Minibinder design against a Myxococcales helix-turn-helix regulator

The target is a helix-turn-helix transcriptional regulator from a Myxococcales bacterium, possibly a single domain of the protein, with this sequence: MPTVEPEELRARVAQRIRELAKRKGLALTRLADEAEVSRAHLWTILNGESAASIDFLAKLAKVLAVDPDELVRRHRKPRSPS

The starting design is a 92-residue minibinder: GIEELERLVETDPQEFKRVLLRTVLAASRSDDPALLREAEALVRIFRRFVRRERRLAAAGLPTISSPDEVDDQHDFLGFVEDSLAKIRRRNQ

Computed backbone of the complex, before any changes:
């Protein structure tokens, strides 16, 4: 059974946030403001220092106009394991 | 020291960003002017690095960071500069 370590999942979430914001042409600062989340908290998540809560992901997903599962799931060929 | 941090921003920009963010957050939780001065010193190092990377990228020259990383660094720089401005106002 495949498993994922918490650090790998945090990195995936951070990467997906960046990708989806870029696809919408939305600056990360504006993403935080529109989602009504702390810019500092967003950057701790983007830098891999904090885990995003379910509520945090829901707020981002709403602004990004995606289902929240888009923020946690793998969409491409598997990355090389670290 | 400062010389090690100047090396770090070039050898491991991701780790530099983590150190910078932690320092800014510590300054935000305190009114100690020494913490604010340390965060300001790190921001100056990072700003110089980001400006250099963006100049090189605009000229089509090799950069340490990938194009996506250069954009991310620019966004993060804006955030930390805004954070320091807020801390300065609060501490007055």
């Amino acid at each position: 059974m495949p498993t994922v370590e918490p650090e790998e999942l945090r990195a995936r979430v951070a990467q997906r946030i960046r990708e989806l914001a870029k696809r919408k042409g939305l600056a990360l600062t504006r993403l935080a403001d529109e989602a009504e989340v702390s810019r500092a908290h967003l950057w701790t998540i983007l830098n891999g220092e904090s885990a995003a809560s379910i509520d945090f992901l829901a707020k981002l997903a709403k602004v990004l106009a995606v289902d929240p599962d888009e923020l946690v799931r793998r969409h491409r060929k598997p990355r090389s394991p670290s | 020291g400062i010389e090690e941090l100047e090396r770090l921003v070039e050898t491991d920009p991701q780790e530099f960003k983590r150190v910078l963010l932690r320092t800014v957050l510590a300054a935000s939780r305190s009114d100690d002017p020494a913490l604010l001065r340390e965060a300001e010193a790190l921001v100056r190092i990072f700003r110089r690095f980001v400006r250099r990377e963006r100049r090189l990228a605009a000229a089509g020259l090799p950069t340490i960071s990938s194009p996506d990383e250069v954009d991310d660094q620019h966004d993060f720089l804006g955030f930390v500069e805004d954070s320091l401005a807020k801390i300065r106002r609060r501490n007055q």

The site is mostly helical. It takes in target residues R18, K22, L28, T29, R39, A40, W43, T44 and N47 on helices, and A27 and E49 in loops. Every structure described here, and every gain, loss or lack of change, is a computational estimate and not a measurement.

The binder meets the site with helices 2 and 4. On helix 2, L21 rests against target W43, T44 and N47. Binder R18 hydrogen-bonds to the backbone of target N47 and lies against target E49, while binder R22 forms a salt bridge with that glutamate. Binder K17 sits close to the like-charged target R18. On helix 4, binder D72, D75, F76 and F79 gather around target W43, with F79 also touching target R39 and A40. Binder D68 and D72 form salt bridges with target K22 and R18, respectively.

Mutations always refer to the binder, and each round is built on and compared with the working design, the best one up to that point.

Round 1 tries R18I/R22L, and computed binding goes down sharply. The variant cannot be placed reliably on the target, so there are no new contacts to inspect. The two arginines supply a hydrogen bond to the target N47 backbone and a salt bridge to target E49. Isoleucine and leucine side chains can do neither, which is a likely reason for the drop.

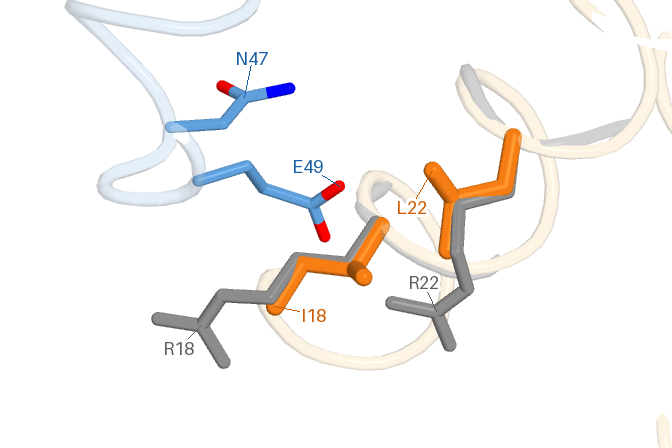
R18I/R22L laid onto the earlier design's pose beside target N47 and E49, with old side chains in gray, new ones in orange and target residues in blue. In every panel, a dashed line is a polar contact in that particular model; the text follows the consensus of the predictions, so the two can differ.

Round 2 changes the same pair with R18Q/R22Y, and the result is expected to be a much weaker binder. Again no dependable bound structure emerges. Glutamine and tyrosine can donate hydrogen bonds, but neither is charged, which suggests that polarity alone is not enough next to target E49.

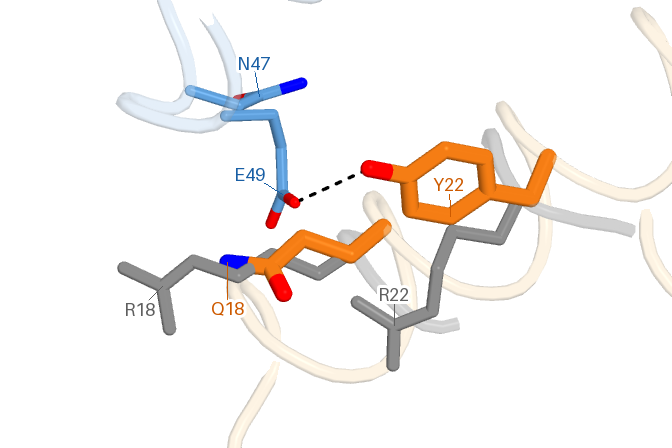
R18Q/R22Y with target N47 and E49.

In round 3, R22Y/F76Y is expected to reduce affinity greatly, and the binder's position on the target is uncertain. Binder R18 is kept this time, but the salt bridge from position 22 to target E49 is no longer possible, and the ring that lies against target W43 acquires a hydroxyl. Either change could be responsible.

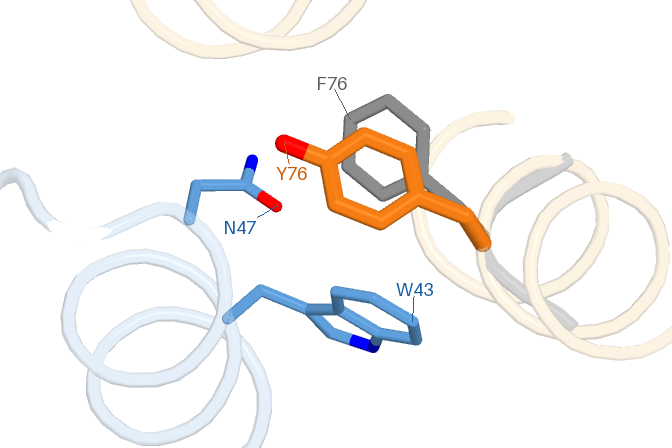
F76Y laid onto the earlier design's pose, with target W43 and N47.

Round 4 introduces D72E, and the modelled interface improves. Like the aspartate, the glutamate forms a salt bridge with target R18 and touches target W43, but it also reaches target L28. One helical turn away, binder D75 gains hydrogen bonds to the backbone of target L28 and T29 and to the T29 side chain. The extra methylene probably lets the acid keep its partner while helix 4 settles more closely against this edge of the site. D72E is carried forward in the working design.

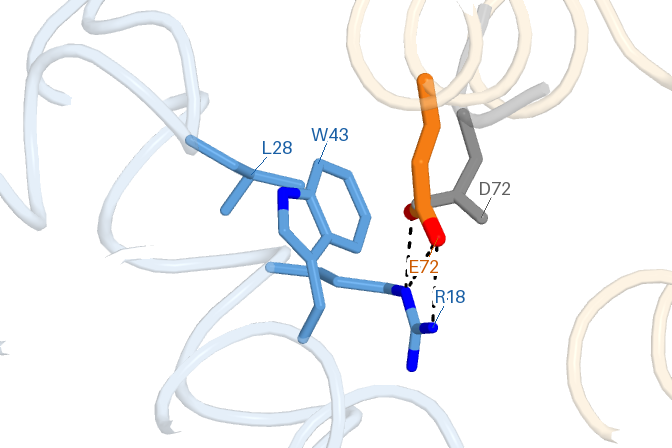
D72E among target R18, L28 and W43.

With K17M/E72T in round 5, computed binding falls steeply and no trustworthy complex is predicted. Methionine removes a positive charge from the neighborhood of target R18, which in principle relieves repulsion. Threonine, however, is short and neutral and cannot replace the glutamate's salt bridge to that arginine. That loss is a plausible cause, though the two mutations are not separated here.

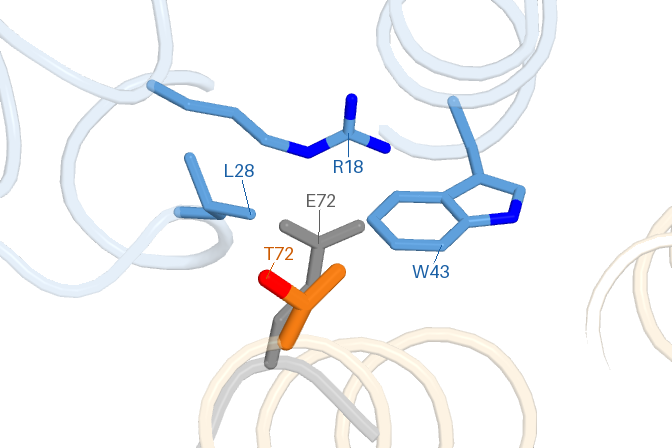
E72T with target R18, L28 and W43.

Round 6 tests A39L/A57V, which is expected to enhance affinity. Both positions are on binder helix 3, and neither makes lasting contact with the target before or after, so the contacts do not explain the gain. Larger hydrophobic side chains might firm up the binder's own fold, but this is conjecture, and neither mutation can be credited alone. Both join D72E in the working design.

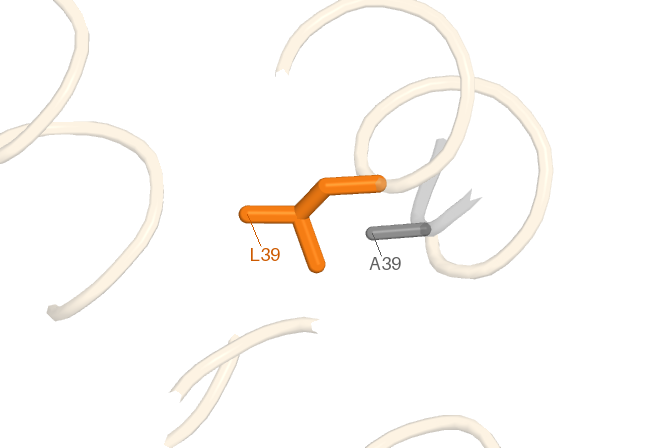
A39L, with no target residue near enough to be drawn.

Round 7 makes D71E, and computed binding is essentially unchanged. Although position 71 is next to E72 on helix 4, neither acid engages the target from there. The same lengthening that helps at position 72 seems to have nothing to reach here, and the mutation is not kept.

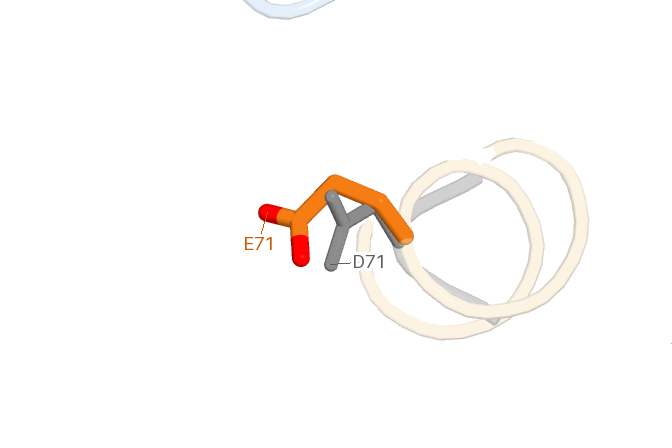
D71E, with no target residue close by.

In round 8, E6K/D71E leaves the modelled interface about as good as before. E6K reverses a charge on helix 1, but both mutated positions stay clear of the target, which presumably is why it matters so little. The working design stays as it is.

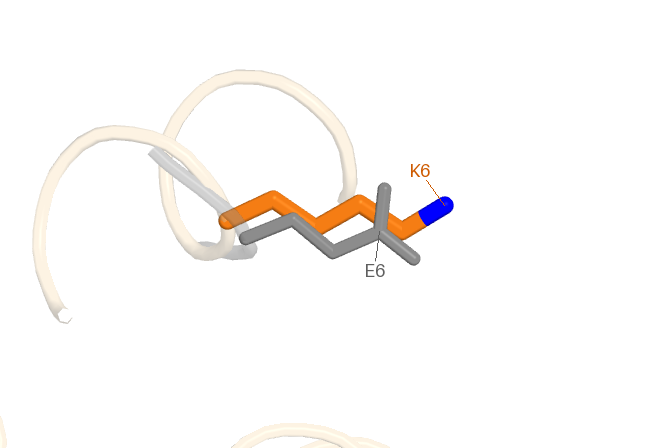
E6K, shown without target residues because none is close enough.

Round 9 combines E6K/E53Q, and expected affinity holds level. Neither position 6 nor position 53, on helix 3, has a steady partner on the target in either form. A hydrogen bond appears elsewhere, between binder Q14 and target N47, but it brings no clear benefit and the pair is not adopted.

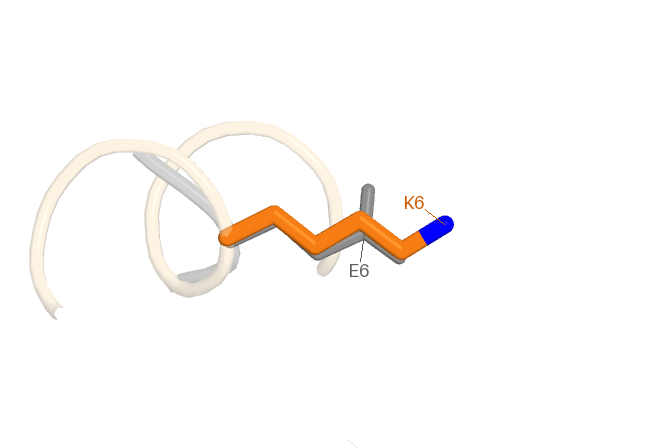
E6K, again with no target residue in range.

For E10R/R51E in round 10, computed binding stays about the same. These opposite charge reversals on helices 1 and 3 preserve the binder's net charge, and neither the old nor the new side chains hold on to the target. They are not carried forward.

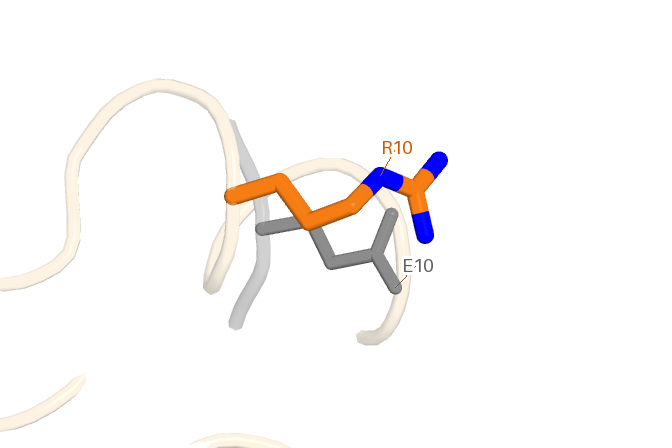
E10R, with no target residue near enough to show.

Round 11 tries D68N/F76L, and the modelled interface deteriorates. Binder N68 still lies against target K22, but a neutral hydrogen bond replaces the salt bridge. L76 still touches target W43, though without the broad aromatic face of phenylalanine. Either substitution could weaken the interaction. Binder K17 is also no longer close to target R18, but any relief of repulsion is not enough to compensate.

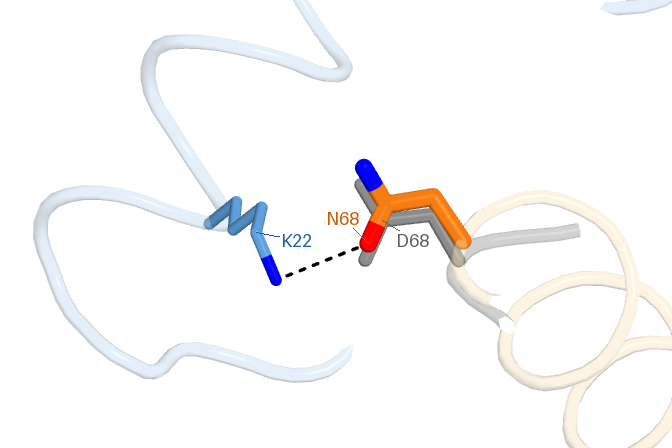
D68N beside target K22.

In round 12, F76H is expected to give a far weaker binder. Histidine remains against target W43, so the contact survives and its quality is presumably what changes. The imidazole ring is smaller and more polar than a phenyl ring, and it costs more to strip of water. This single mutation suggests that the surface of the tryptophan favors a large, nonpolar neighbor.

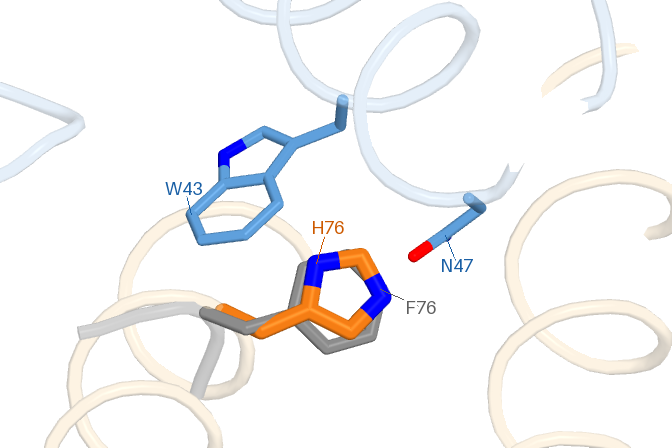
F76H with target W43 and N47.

Round 13 brings R18N/E72F, and computed binding goes down by a wide margin. Binder N18 hydrogen-bonds to target E49 in place of the arginine's bond to the N47 backbone. F72 touches target R18, L28, W43 and now L46, but cannot form a salt bridge.

The surrounding contacts shift as well. Binder E69 pairs with target R18, binder Q14 bonds to the target N47 backbone, and binder K17 is no longer near target R18. Meanwhile, binder K86 comes close to the like-charged target R39, D68 stops resting against target K22, and D75 loses its bond to the target L28 backbone. The added hydrophobic contact and substitute salt bridge apparently do not make up for the original arrangement.

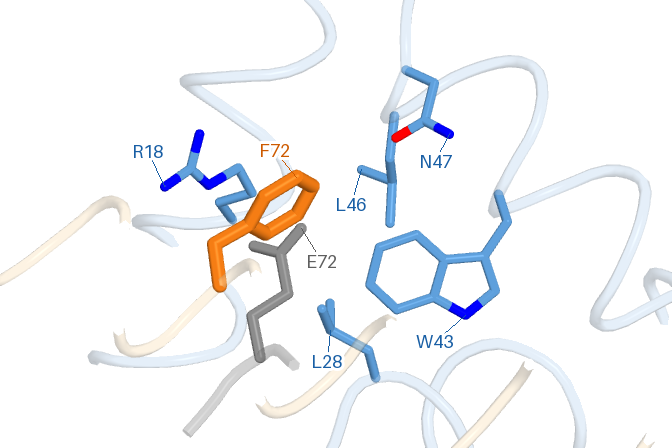
E72F with target R18, L28, W43, L46 and N47.

Round 14 tests R22Y alone, and it is expected to reduce affinity. The salt bridge to target E49 disappears and the tyrosine finds no stable partner. Binder R18 also loses its hydrogen bond to the target N47 backbone, so R22 may help hold this stretch of helix 2 in place. The decline is smaller than in rounds 2 and 3, hinting that the accompanying mutations there also cost something, although those rounds start from an earlier design.

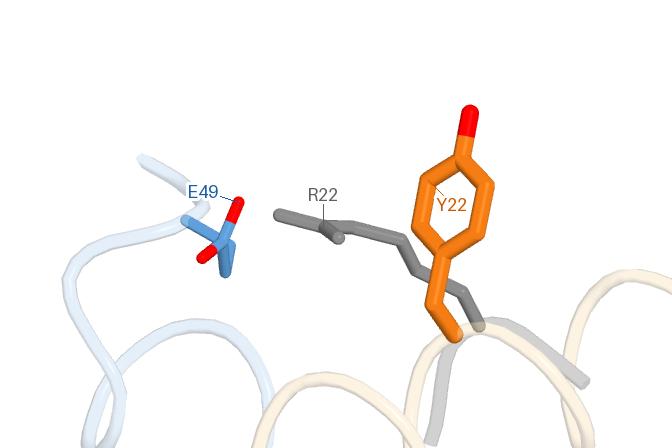
R22Y near target E49.

With E72I in round 15, the modelled interface deteriorates badly. Isoleucine touches the same target residues as glutamate, R18, L28 and W43, but the salt bridge is gone. The drop occurs even though binder K17 is no longer close to target R18. Filling the space is evidently not sufficient, and the negative charge appears to be central to this position.

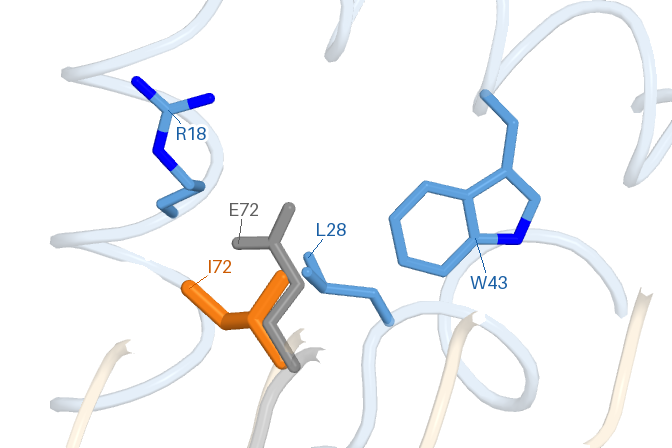
E72I among target R18, L28 and W43.

Round 16 pairs E72Q/F76Y, and computed binding drops a long way. Glutamine is nearly the shape of glutamate, yet it keeps only a contact with target R18, losing the salt bridge and the contacts with target L28 and W43. Binder D75 loses its bond to the target T29 backbone. Y76 stays against target W43 and adds a hydrogen bond to target N47, which does not rescue the variant. The result fits a need for charge at position 72, but leaves the tyrosine's own effect unknown.

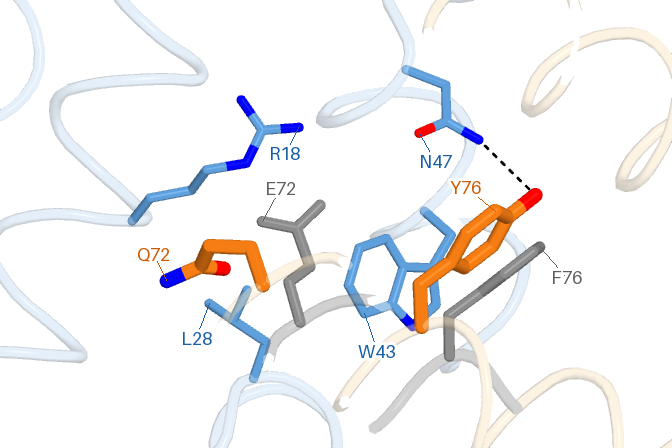
E72Q/F76Y with target R18, L28, W43 and N47.

In round 17, R22K/F76G is expected to be a much weaker binder, with no reliable placement on the target. Lysine keeps the positive charge that pairs with target E49, though with shorter reach. Glycine removes the whole ring from beside target W43 and tends to destabilize helices. It is the likelier cause, but the round cannot show whether lysine alone would be tolerated.

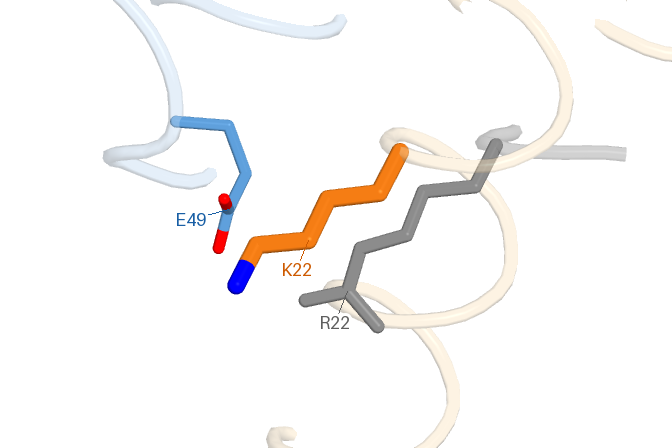
R22K near target E49.

Round 18 makes E72A, and computed binding goes down heavily, leaving the bound arrangement uncertain. Alanine suits a helix, so the loss probably reflects the missing side chain, which supplies both the charge for target R18 and the reach toward target L28 and W43.

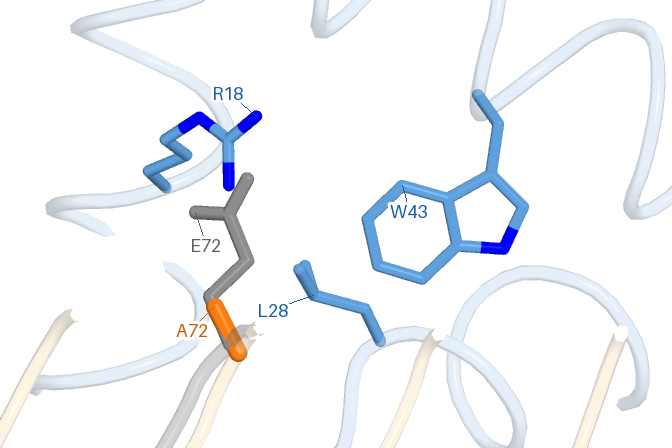
E72A with target R18, L28 and W43.

Round 19 tries E10R alone, and expected affinity is about unchanged. Neither glutamate nor arginine makes a persistent target contact from this spot on helix 1. The result agrees with round 10, and the mutation is not kept.

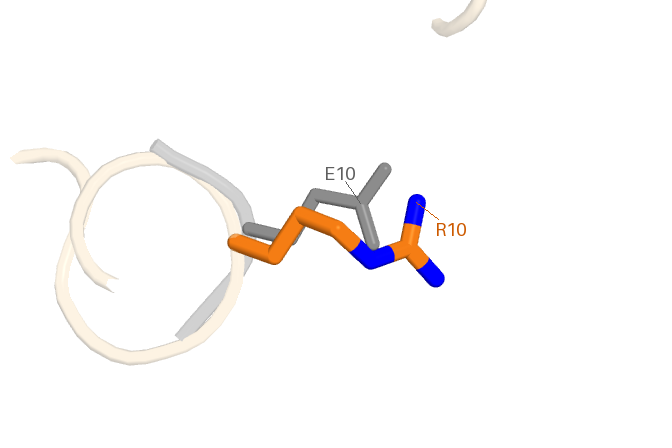
E10R, with no target residue close enough to appear.

The best design overall is the working design from round 6, carrying A39L/A57V/D72E: GIEELERLVETDPQEFKRVLLRTVLAASRSDDPALLRELEALVRIFRRFVRRERRLVAAGLPTISSPDEVDEQHDFLGFVEDSLAKIRRRNQ

It is expected to be a much stronger binder than the starting design, and its interface is predicted with confidence. Besides the contacts gained around E72 and D75, it shows a salt bridge between binder D82 and target R39.

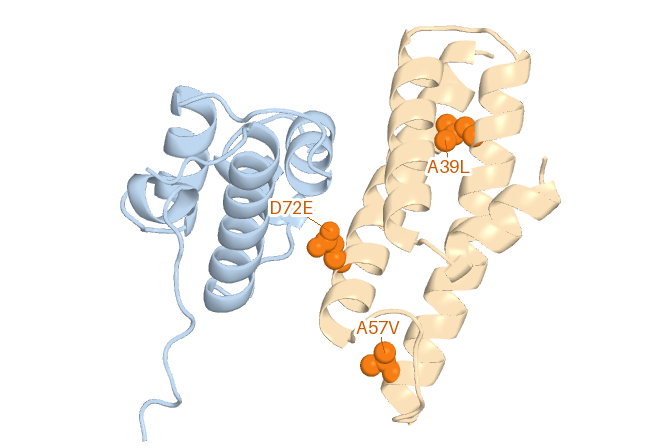
The whole final complex, with the target in pale blue, the binder in pale orange and the side chains that differ from the start as orange spheres.

For this target, the predictions favor a nonpolar patch around target W43, bordered by complementary charges. Binder L21, F76 and F79 form the patch. Phenylalanine is the preferred residue at 76, where histidine alone is very costly and every variant containing leucine, tyrosine or glycine also fares worse. L21 and F79 are never varied, so their importance is inferred from contacts only.

The clearest preference is for glutamate at binder position 72, acidic enough to pair with target R18 and long enough to reach target L28. Aspartate is second best, and every variant with a neutral residue there is predicted to bind far more weakly. Binder D68, D75 and D82 continue this acidic face toward target K22, T29 and R39, though none is tested alone. On helix 2, the predictions favor keeping arginine at 22 for target E49 and, on the evidence of paired mutations only, at 18 for the target N47 backbone.

Away from the interface, A39L/A57V is favored as a pair for reasons the contacts do not reveal, while the changes tried at binder positions 6, 10, 51, 53 and 71 make little difference. What the predictions disfavor is trading an interface salt bridge for a neutral or hydrophobic contact, or making the ring at position 76 smaller and more polar.